# Fitting a nanobody to a DUF1566 domain

How do you bind a surface that is both oily and polar? This site on an Acinetobacter DUF1566 domain-containing protein has strands rich in tyrosine and histidine, bordered by loops carrying acids and amides. Rings offer nonpolar surface to cover, but buried polar groups need partners to replace water.

Target sequence: MSNIGINELDQGIWTDPNTGLIWARISIGQEWINGQCIGDAQEFNWDDANHACQGFRLAGFSDWRLPTREELETIKDGCYPEKMLFQPQGDSRVYWSSSVNDCNVDTAWYVHFGNDYSHPYYKYNDTFYVRAVR

Starting nanobody (VHH): QVQLQESGGGLVQAGGSLRLSCAASGTISNFFEMGWYRQAPGKEREFVATIIGEGATYYADSVKGRFTISRDNAKNTVYLQMNSLKPEDTAVYYCAVSEGGRAATYYWGQGTQVTVSS

Co-folded model of the target and the binder:
Amino acid sequence: MSNIGINELDQGIWTDPNTGLIWARISIGQEWINGQCIGDAQEFNWDDANHACQGFRLAGFSDWRLPTREELETIKDGCYPEKMLFQPQGDSRVYWSSSVNDCNVDTAWYVHFGNDYSHPYYKYNDTFYVRAVR
Amino acid sequence: QVQLQESGGGLVQAGGSLRLSCAASGTISNFFEMGWYRQAPGKEREFVATIIGEGATYYADSVKGRFTISRDNAKNTVYLQMNSLKPEDTAVYYCAVSEGGRAATYYWGQGTQVTVSS
Repeated sequence: MSNIGINELDQGIWTDPNTGLIWARISIGQEWINGQCIGDAQEFNWDDANHACQGFRLAGFSDWRLPTREELETIKDGCYPEKMLFQPQGDSRVYWSSSVNDCNVDTAWYVHFGNDYSHPYYKYNDTFYVRAVR
Repeated sequence: QVQLQESGGGLVQAGGSLRLSCAASGTISNFFEMGWYRQAPGKEREFVATIIGEGATYYADSVKGRFTISRDNAKNTVYLQMNSLKPEDTAVYYCAVSEGGRAATYYWGQGTQVTVSS
């Protein structure tokens, strides 16, 4: 969906036409200024990732959340999400999902965009990036 | 610091096999992830396979069923057994390792050439 008069891309968001989800074009820690992504993405442990989404504000929206594993996987395979949202420097683009691993609740799933897989990891040990969705 | 030494590349006829090795040296052990990428002339580097922790493996669709990744943690070494090789597998193969679940940092090898002739 597009809005007449304002290009959502210029507002730092993107609506995936296949899912209807609205994605932040920046990772949390970056800013959208004058049509450009500025600054470095911040890494979070899993609990902090959820809290960061609750406090995240972009394009007039305040109802951002951490995406599920399945939702993140929808933006791996097209030319739109990777090329439009963020061109990270470095070889790994690993993002937390809100999905807890049913087999070990101390872990939650992450999605590795560079290598196109997901895997559970401990919620508290290390940090990953966050891409908010609504 | 981590230094990566790939070996096992070479020239092989289609249908043949090669085994790549990558030994990591330095003060770091227990890499969270060890993997392989490849780059053919004129193409972007692409993911081939990775092994996480003690055994979870993931493969690019183009190599599933033909390639097998494994690791020997005592030697800090990752292997790629490549069977049923095709000319499309011709590329420089790079080893990559990550020491933790951190989002941004791999250590990379210098690469080893694999050439598959028809």

Every structure and binding outcome here comes from computer prediction, with no laboratory measurement behind it. Numbering is sequential along each chain, not by an antibody scheme. Each mutant is compared with the working design, the best nanobody so far.

## CDR1 and CDR3

F32K in CDR1 with T105A in CDR3 gives a predicted loss. One edit trades a ring for a positive charge, and the other removes a hydroxyl and a methyl. Neither the start nor this mutant is placed reliably on the target, so contacts cannot explain the difference.

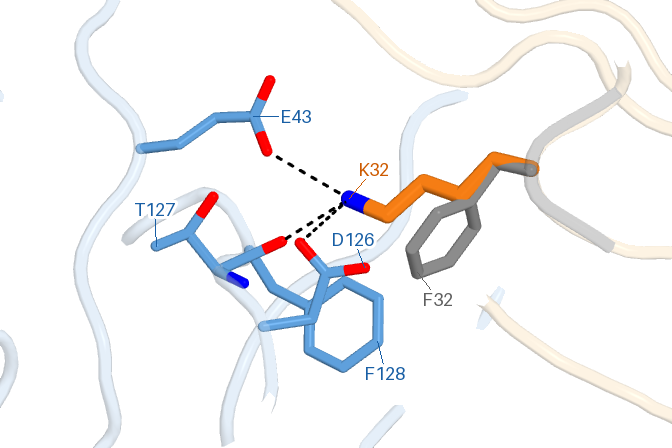
F32K near target Glu43, Asp126, Thr127 and Phe128, with the old side chain gray, the new one orange and target residues blue. These views use one predicted model apiece and draw its polar contacts as dashes; a bond that most other predictions lack is treated as absent in the text.

A104M in CDR3 brings a predicted gain. The nanobody now settles into a defined position, with Met104 against the target's Tyr110 and Phe128. A long, flexible, nonpolar side chain can probably cover rings that alanine cannot reach. This becomes the working design.

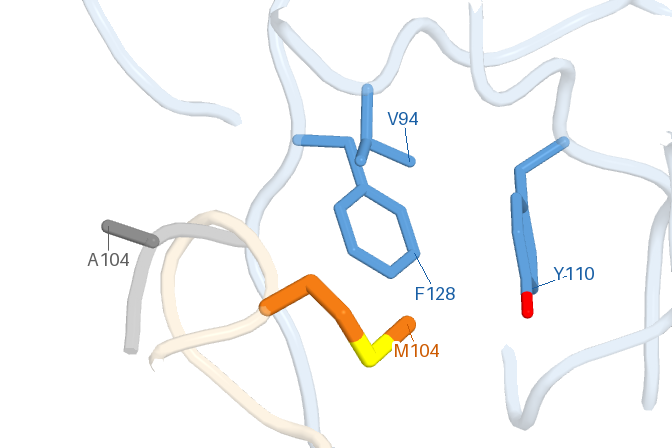
A104M with target Val94, Tyr110 and Phe128.

## The loops facing the target's strands

Y58F in CDR2 causes a large predicted loss. The binder's Tyr58 lies against target Tyr117 and His119 and hydrogen-bonds to His119 and the Ser118 backbone. Without its hydroxyl, the model finds no dependable arrangement, suggesting that this version of the interface relies on those bonds.

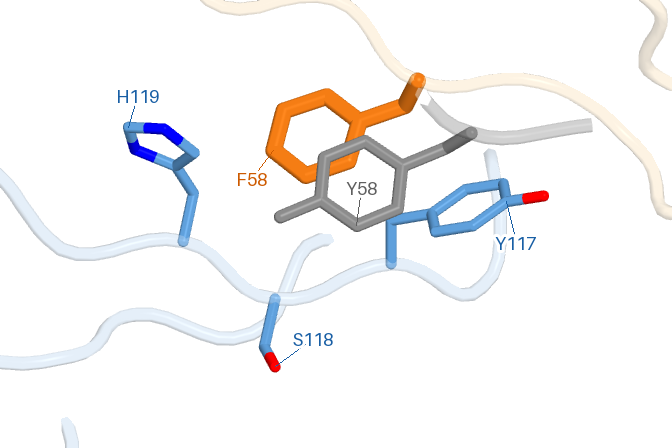
Y58F with target Tyr117, Ser118 and His119.

Pairing F32Y with Y58T also yields a large predicted loss, and the docking becomes uncertain. The binder's Phe32, which rests on target His119 and Tyr121, acquires a hydroxyl. Threonine at 58 keeps a hydroxyl but probably lacks tyrosine's reach. Either edit could be responsible.

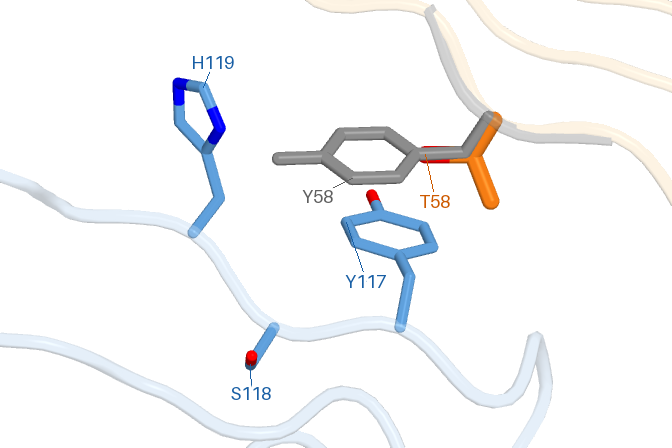
Y58T with target Tyr117, Ser118 and His119.

For Y106W in CDR3, the result is a large predicted loss. The binder's Tyr106 hydrogen-bonds to target His112, whereas the tryptophan mutant has no trustworthy placement. The bulkier indole has a donor of its own, but presumably cannot put it where the hydroxyl sits.

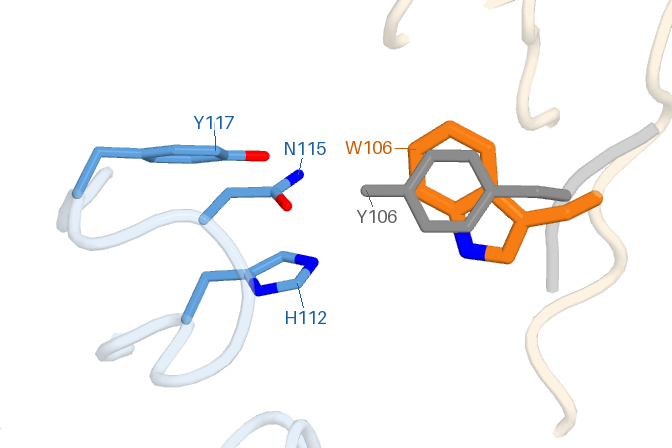
Y106W with target His112, Asn115 and Tyr117.

F32V, T50M and I52T together produce a large predicted loss. In CDR2, Thr50 touches target Tyr117, and Ile52 covers Tyr117 and His119. The edits remove the ring at binder position 32, lengthen 50 and make 52 smaller and more polar. Any of these could unsettle the fit, and no clear binding mode remains.

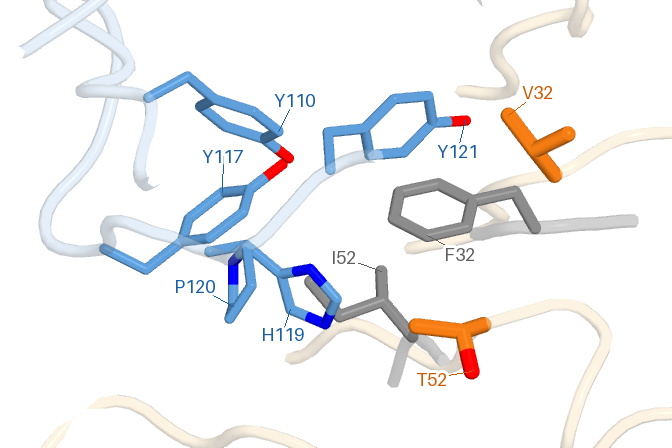
F32V and I52T with target Tyr110, Tyr117, His119 and Tyr121.

A large predicted loss follows I52V, R102I and Y106S, again with unreliable docking. Valine trims the side chain facing target Tyr117 and His119, and serine is probably too short to inherit Tyr106's bond to target His112. The binder's Arg102 only grazes target Glu43, Asp126 and Thr127, though replacing it removes a positive charge near acids.

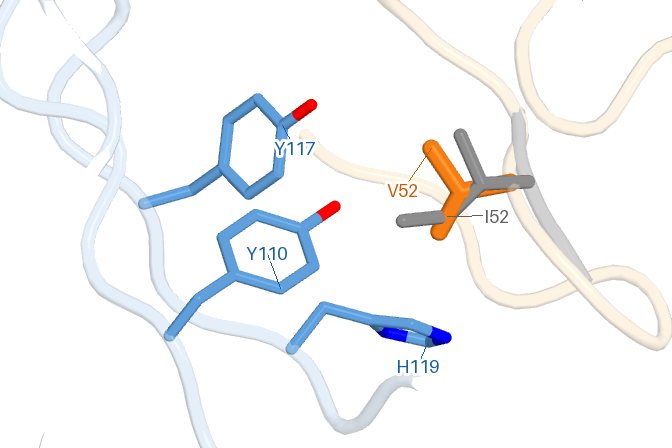
I52V with target Tyr110, Tyr117 and His119.

With I52P and G101S, the predicted loss is large. Proline shortens the contact surface at 52 and constrains CDR2, while serine restricts a CDR3 glycine that only brushes target Tyr121 and Thr127. Loop shape may suffer, but the complex is too uncertain to say.

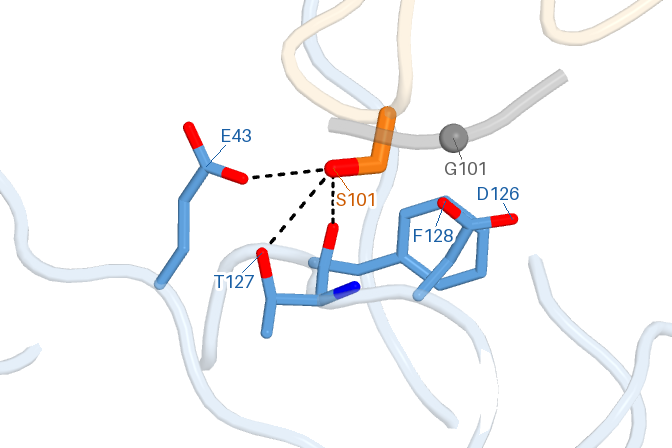
G101S with target Glu43, Asp126, Thr127 and Phe128.

F32E, E33D and G101D add up to a large predicted loss, leaving no credible placement. The edits replace Phe32's ring with a charge, shorten the binder's Glu33, which hydrogen-bonds to target Tyr117, and put an acid near target Asp126. Burial of charge, lost reach and repulsion are all plausible causes.

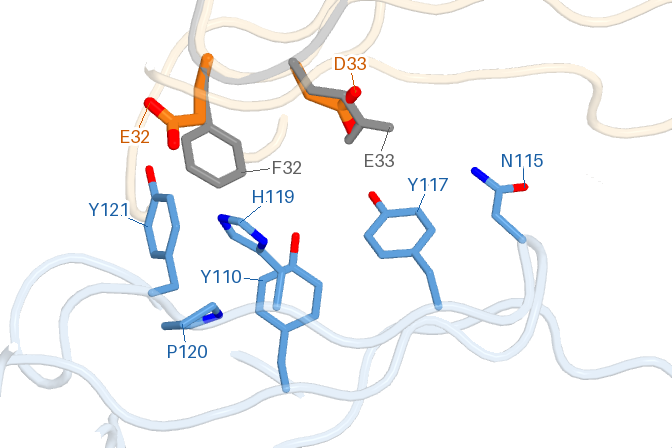
E33D and F32E with target Tyr110, Asn115, Tyr117, His119 and Tyr121.

I52L with G100H delivers a large predicted gain. Leu52 covers target Tyr117 and His119, as isoleucine does. Where Gly100 merely skims target Tyr121, His100 hydrogen-bonds to it and leans against target Asn125.

The nanobody also shifts. Its Phe32 reaches target Tyr110 and Phe128, and its Glu33 bonds to target His112. In exchange, its Met104 leaves Tyr110, and its Ala103 gives up a backbone bond to target Thr127. Histidine's polar ring suits its new neighbors, but neither edit is tested alone, so the credit stays with the pair. Both enter the working design.

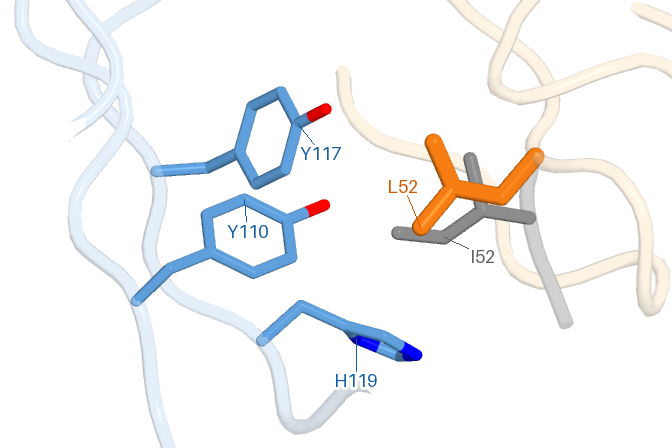
I52L with target Tyr110, Tyr117 and His119.

L52F alone leads to a large predicted loss. Phenylalanine keeps leucine's partners and adds target Tyr110, while the binder's Phe47 meets target Tyr117. However, the binder's Phe32 loses target Phe128, and its Glu33 loses hydrogen bonds to target His112 and Asn115. The larger ring seems to win contact at its neighbors' expense.

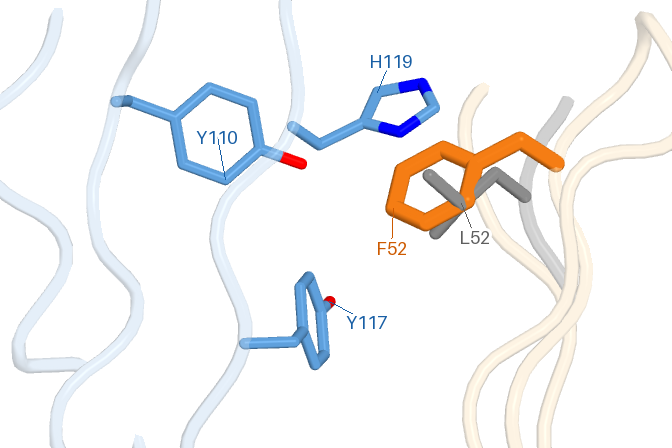
L52F with target Tyr110, Tyr117 and His119.

## Position 104 and the CDR2 edge

Reverting with M104A means a predicted loss. Met104 by now nestles among target Glu43, Ser92, Val94, Phe128 and Tyr129, of which alanine retains only Tyr129. The binder's His100 gains a bond to target Asp126 but stops leaning on Asn125. Hydrogen bonds from binder Glu33 to Asn115 and from the Ala103 backbone to Asp126 also disappear. Methionine apparently steadies the surrounding interface too.

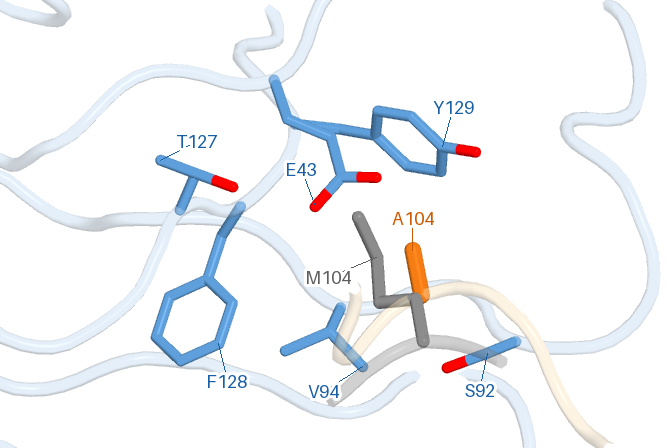
M104A with target Glu43, Ser92, Val94, Phe128 and Tyr129.

M34A, E54D and Y58F combine for a predicted gain, and all are carried forward. Binder position 34 makes no lasting target contact with either side chain, and the shorter Asp54 preserves glutamate's hydrogen bond to target His119. Phe58 stays against target Tyr117 but gives up tyrosine's contacts with Ser118 and His119.

These contacts do not explain the gain. Since Y58F alone was so costly earlier, the hydroxyl's importance seems to depend on context. The shifted interface or the accompanying edits may make it dispensable, but nothing shows that removing it helps.

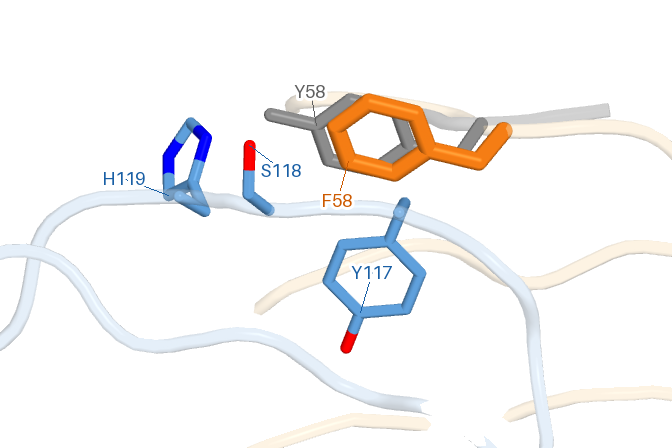
Y58F with target Tyr117, Ser118 and His119.

M104G comes out as a predicted loss. Methionine's side-chain contacts and its backbone bond to target Ser92 give way to a backbone bond to target Glu43. CDR3 rearranges its contacts with target Tyr121 and Asn125 through Thr127, and the binder's Arg45 loses its salt bridge with target Asp91. The new hydrogen bonds seem a poor substitute for the lost nonpolar cover.

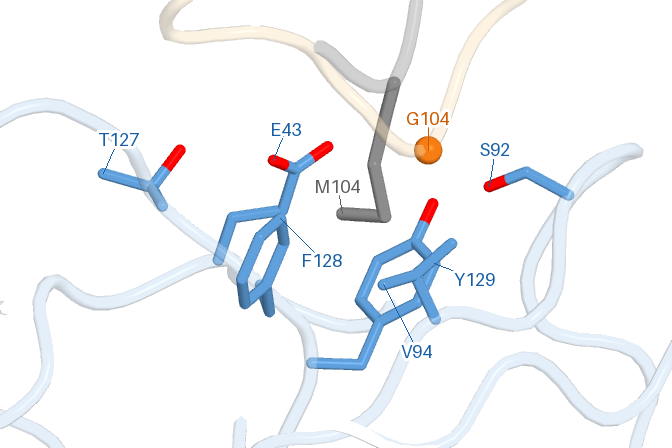
M104G with target Glu43, Ser92, Val94, Phe128 and Tyr129.

Going larger with M104W is a predicted loss as well. Tryptophan touches target Val94 and Phe128 but misses Glu43, Ser92 and Tyr129. The binder's His100 no longer rests against target Asn125, and its Ala103 lets go of target Asp126. Taken with alanine and glycine, this suggests that the spot needs both length and flexibility.

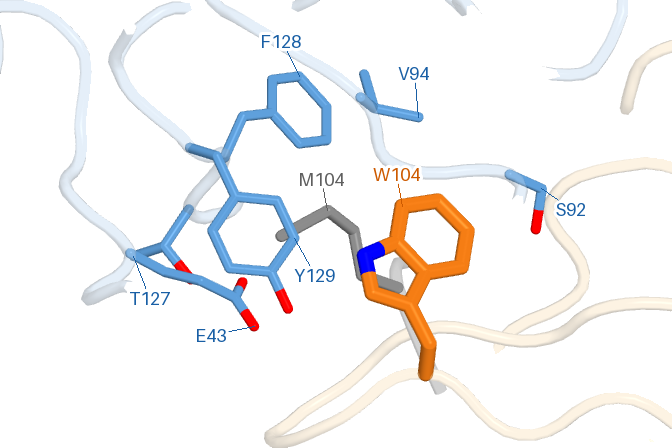
M104W with target Glu43, Ser92, Val94, Phe128 and Tyr129.

## What this target wants

The best design overall carries M34A, I52L, E54D, Y58F, G100H and A104M. It is a large predicted gain over the start, with a confidently modelled interface.

Final sequence: QVQLQESGGGLVQAGGSLRLSCAASGTISNFFEAGWYRQAPGKEREFVATILGDGATFYADSVKGRFTISRDNAKNTVYLQMNSLKPEDTAVYYCAVSEHGRAMTYYWGQGTQVTVSS

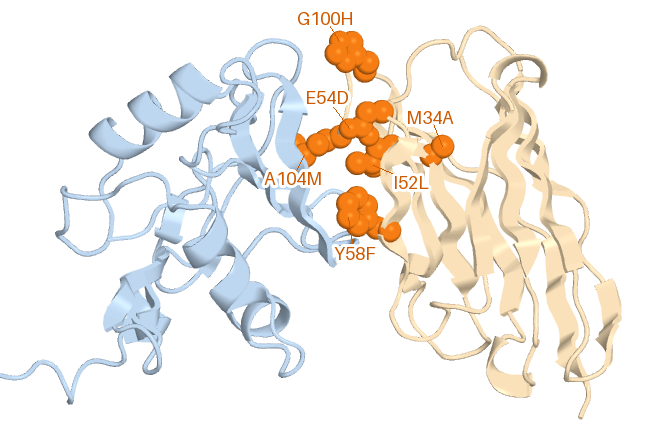
The final complex, with the target pale blue, the binder pale orange and side chains that differ from the start as orange spheres.

The predictions favor a flexible, nonpolar side chain at binder position 104, with methionine fitting among target Val94, Phe128 and Tyr129. They also favor a medium aliphatic residue at 52, over target Tyr117 and His119. Phenylalanine at 32 covers target Tyr110, Tyr121 and Phe128, although its replacements are only tested alongside other edits. A ring at 58 adds cover on Tyr117.

Polar partners surround these contacts in the favored design. The binder's Glu33 bonds to target His112, Asn115 and Tyr117, its Asp54 to His119, its His100 to Tyr121 and Asn125, and its Tyr106 to His112. The CDR3 backbone holds target Asp126. From the framework, Tyr37 and Phe47 meet target Asn115, while Arg45 and Trp108 meet target Asp91.

The predictions argue against shrinking position 104, or using phenylalanine at 52 or tryptophan at 104 or 106. Extra bulk is worth little here if it costs neighboring hydrogen bonds, and the need for a hydroxyl at 58 is best rechecked whenever the interface changes.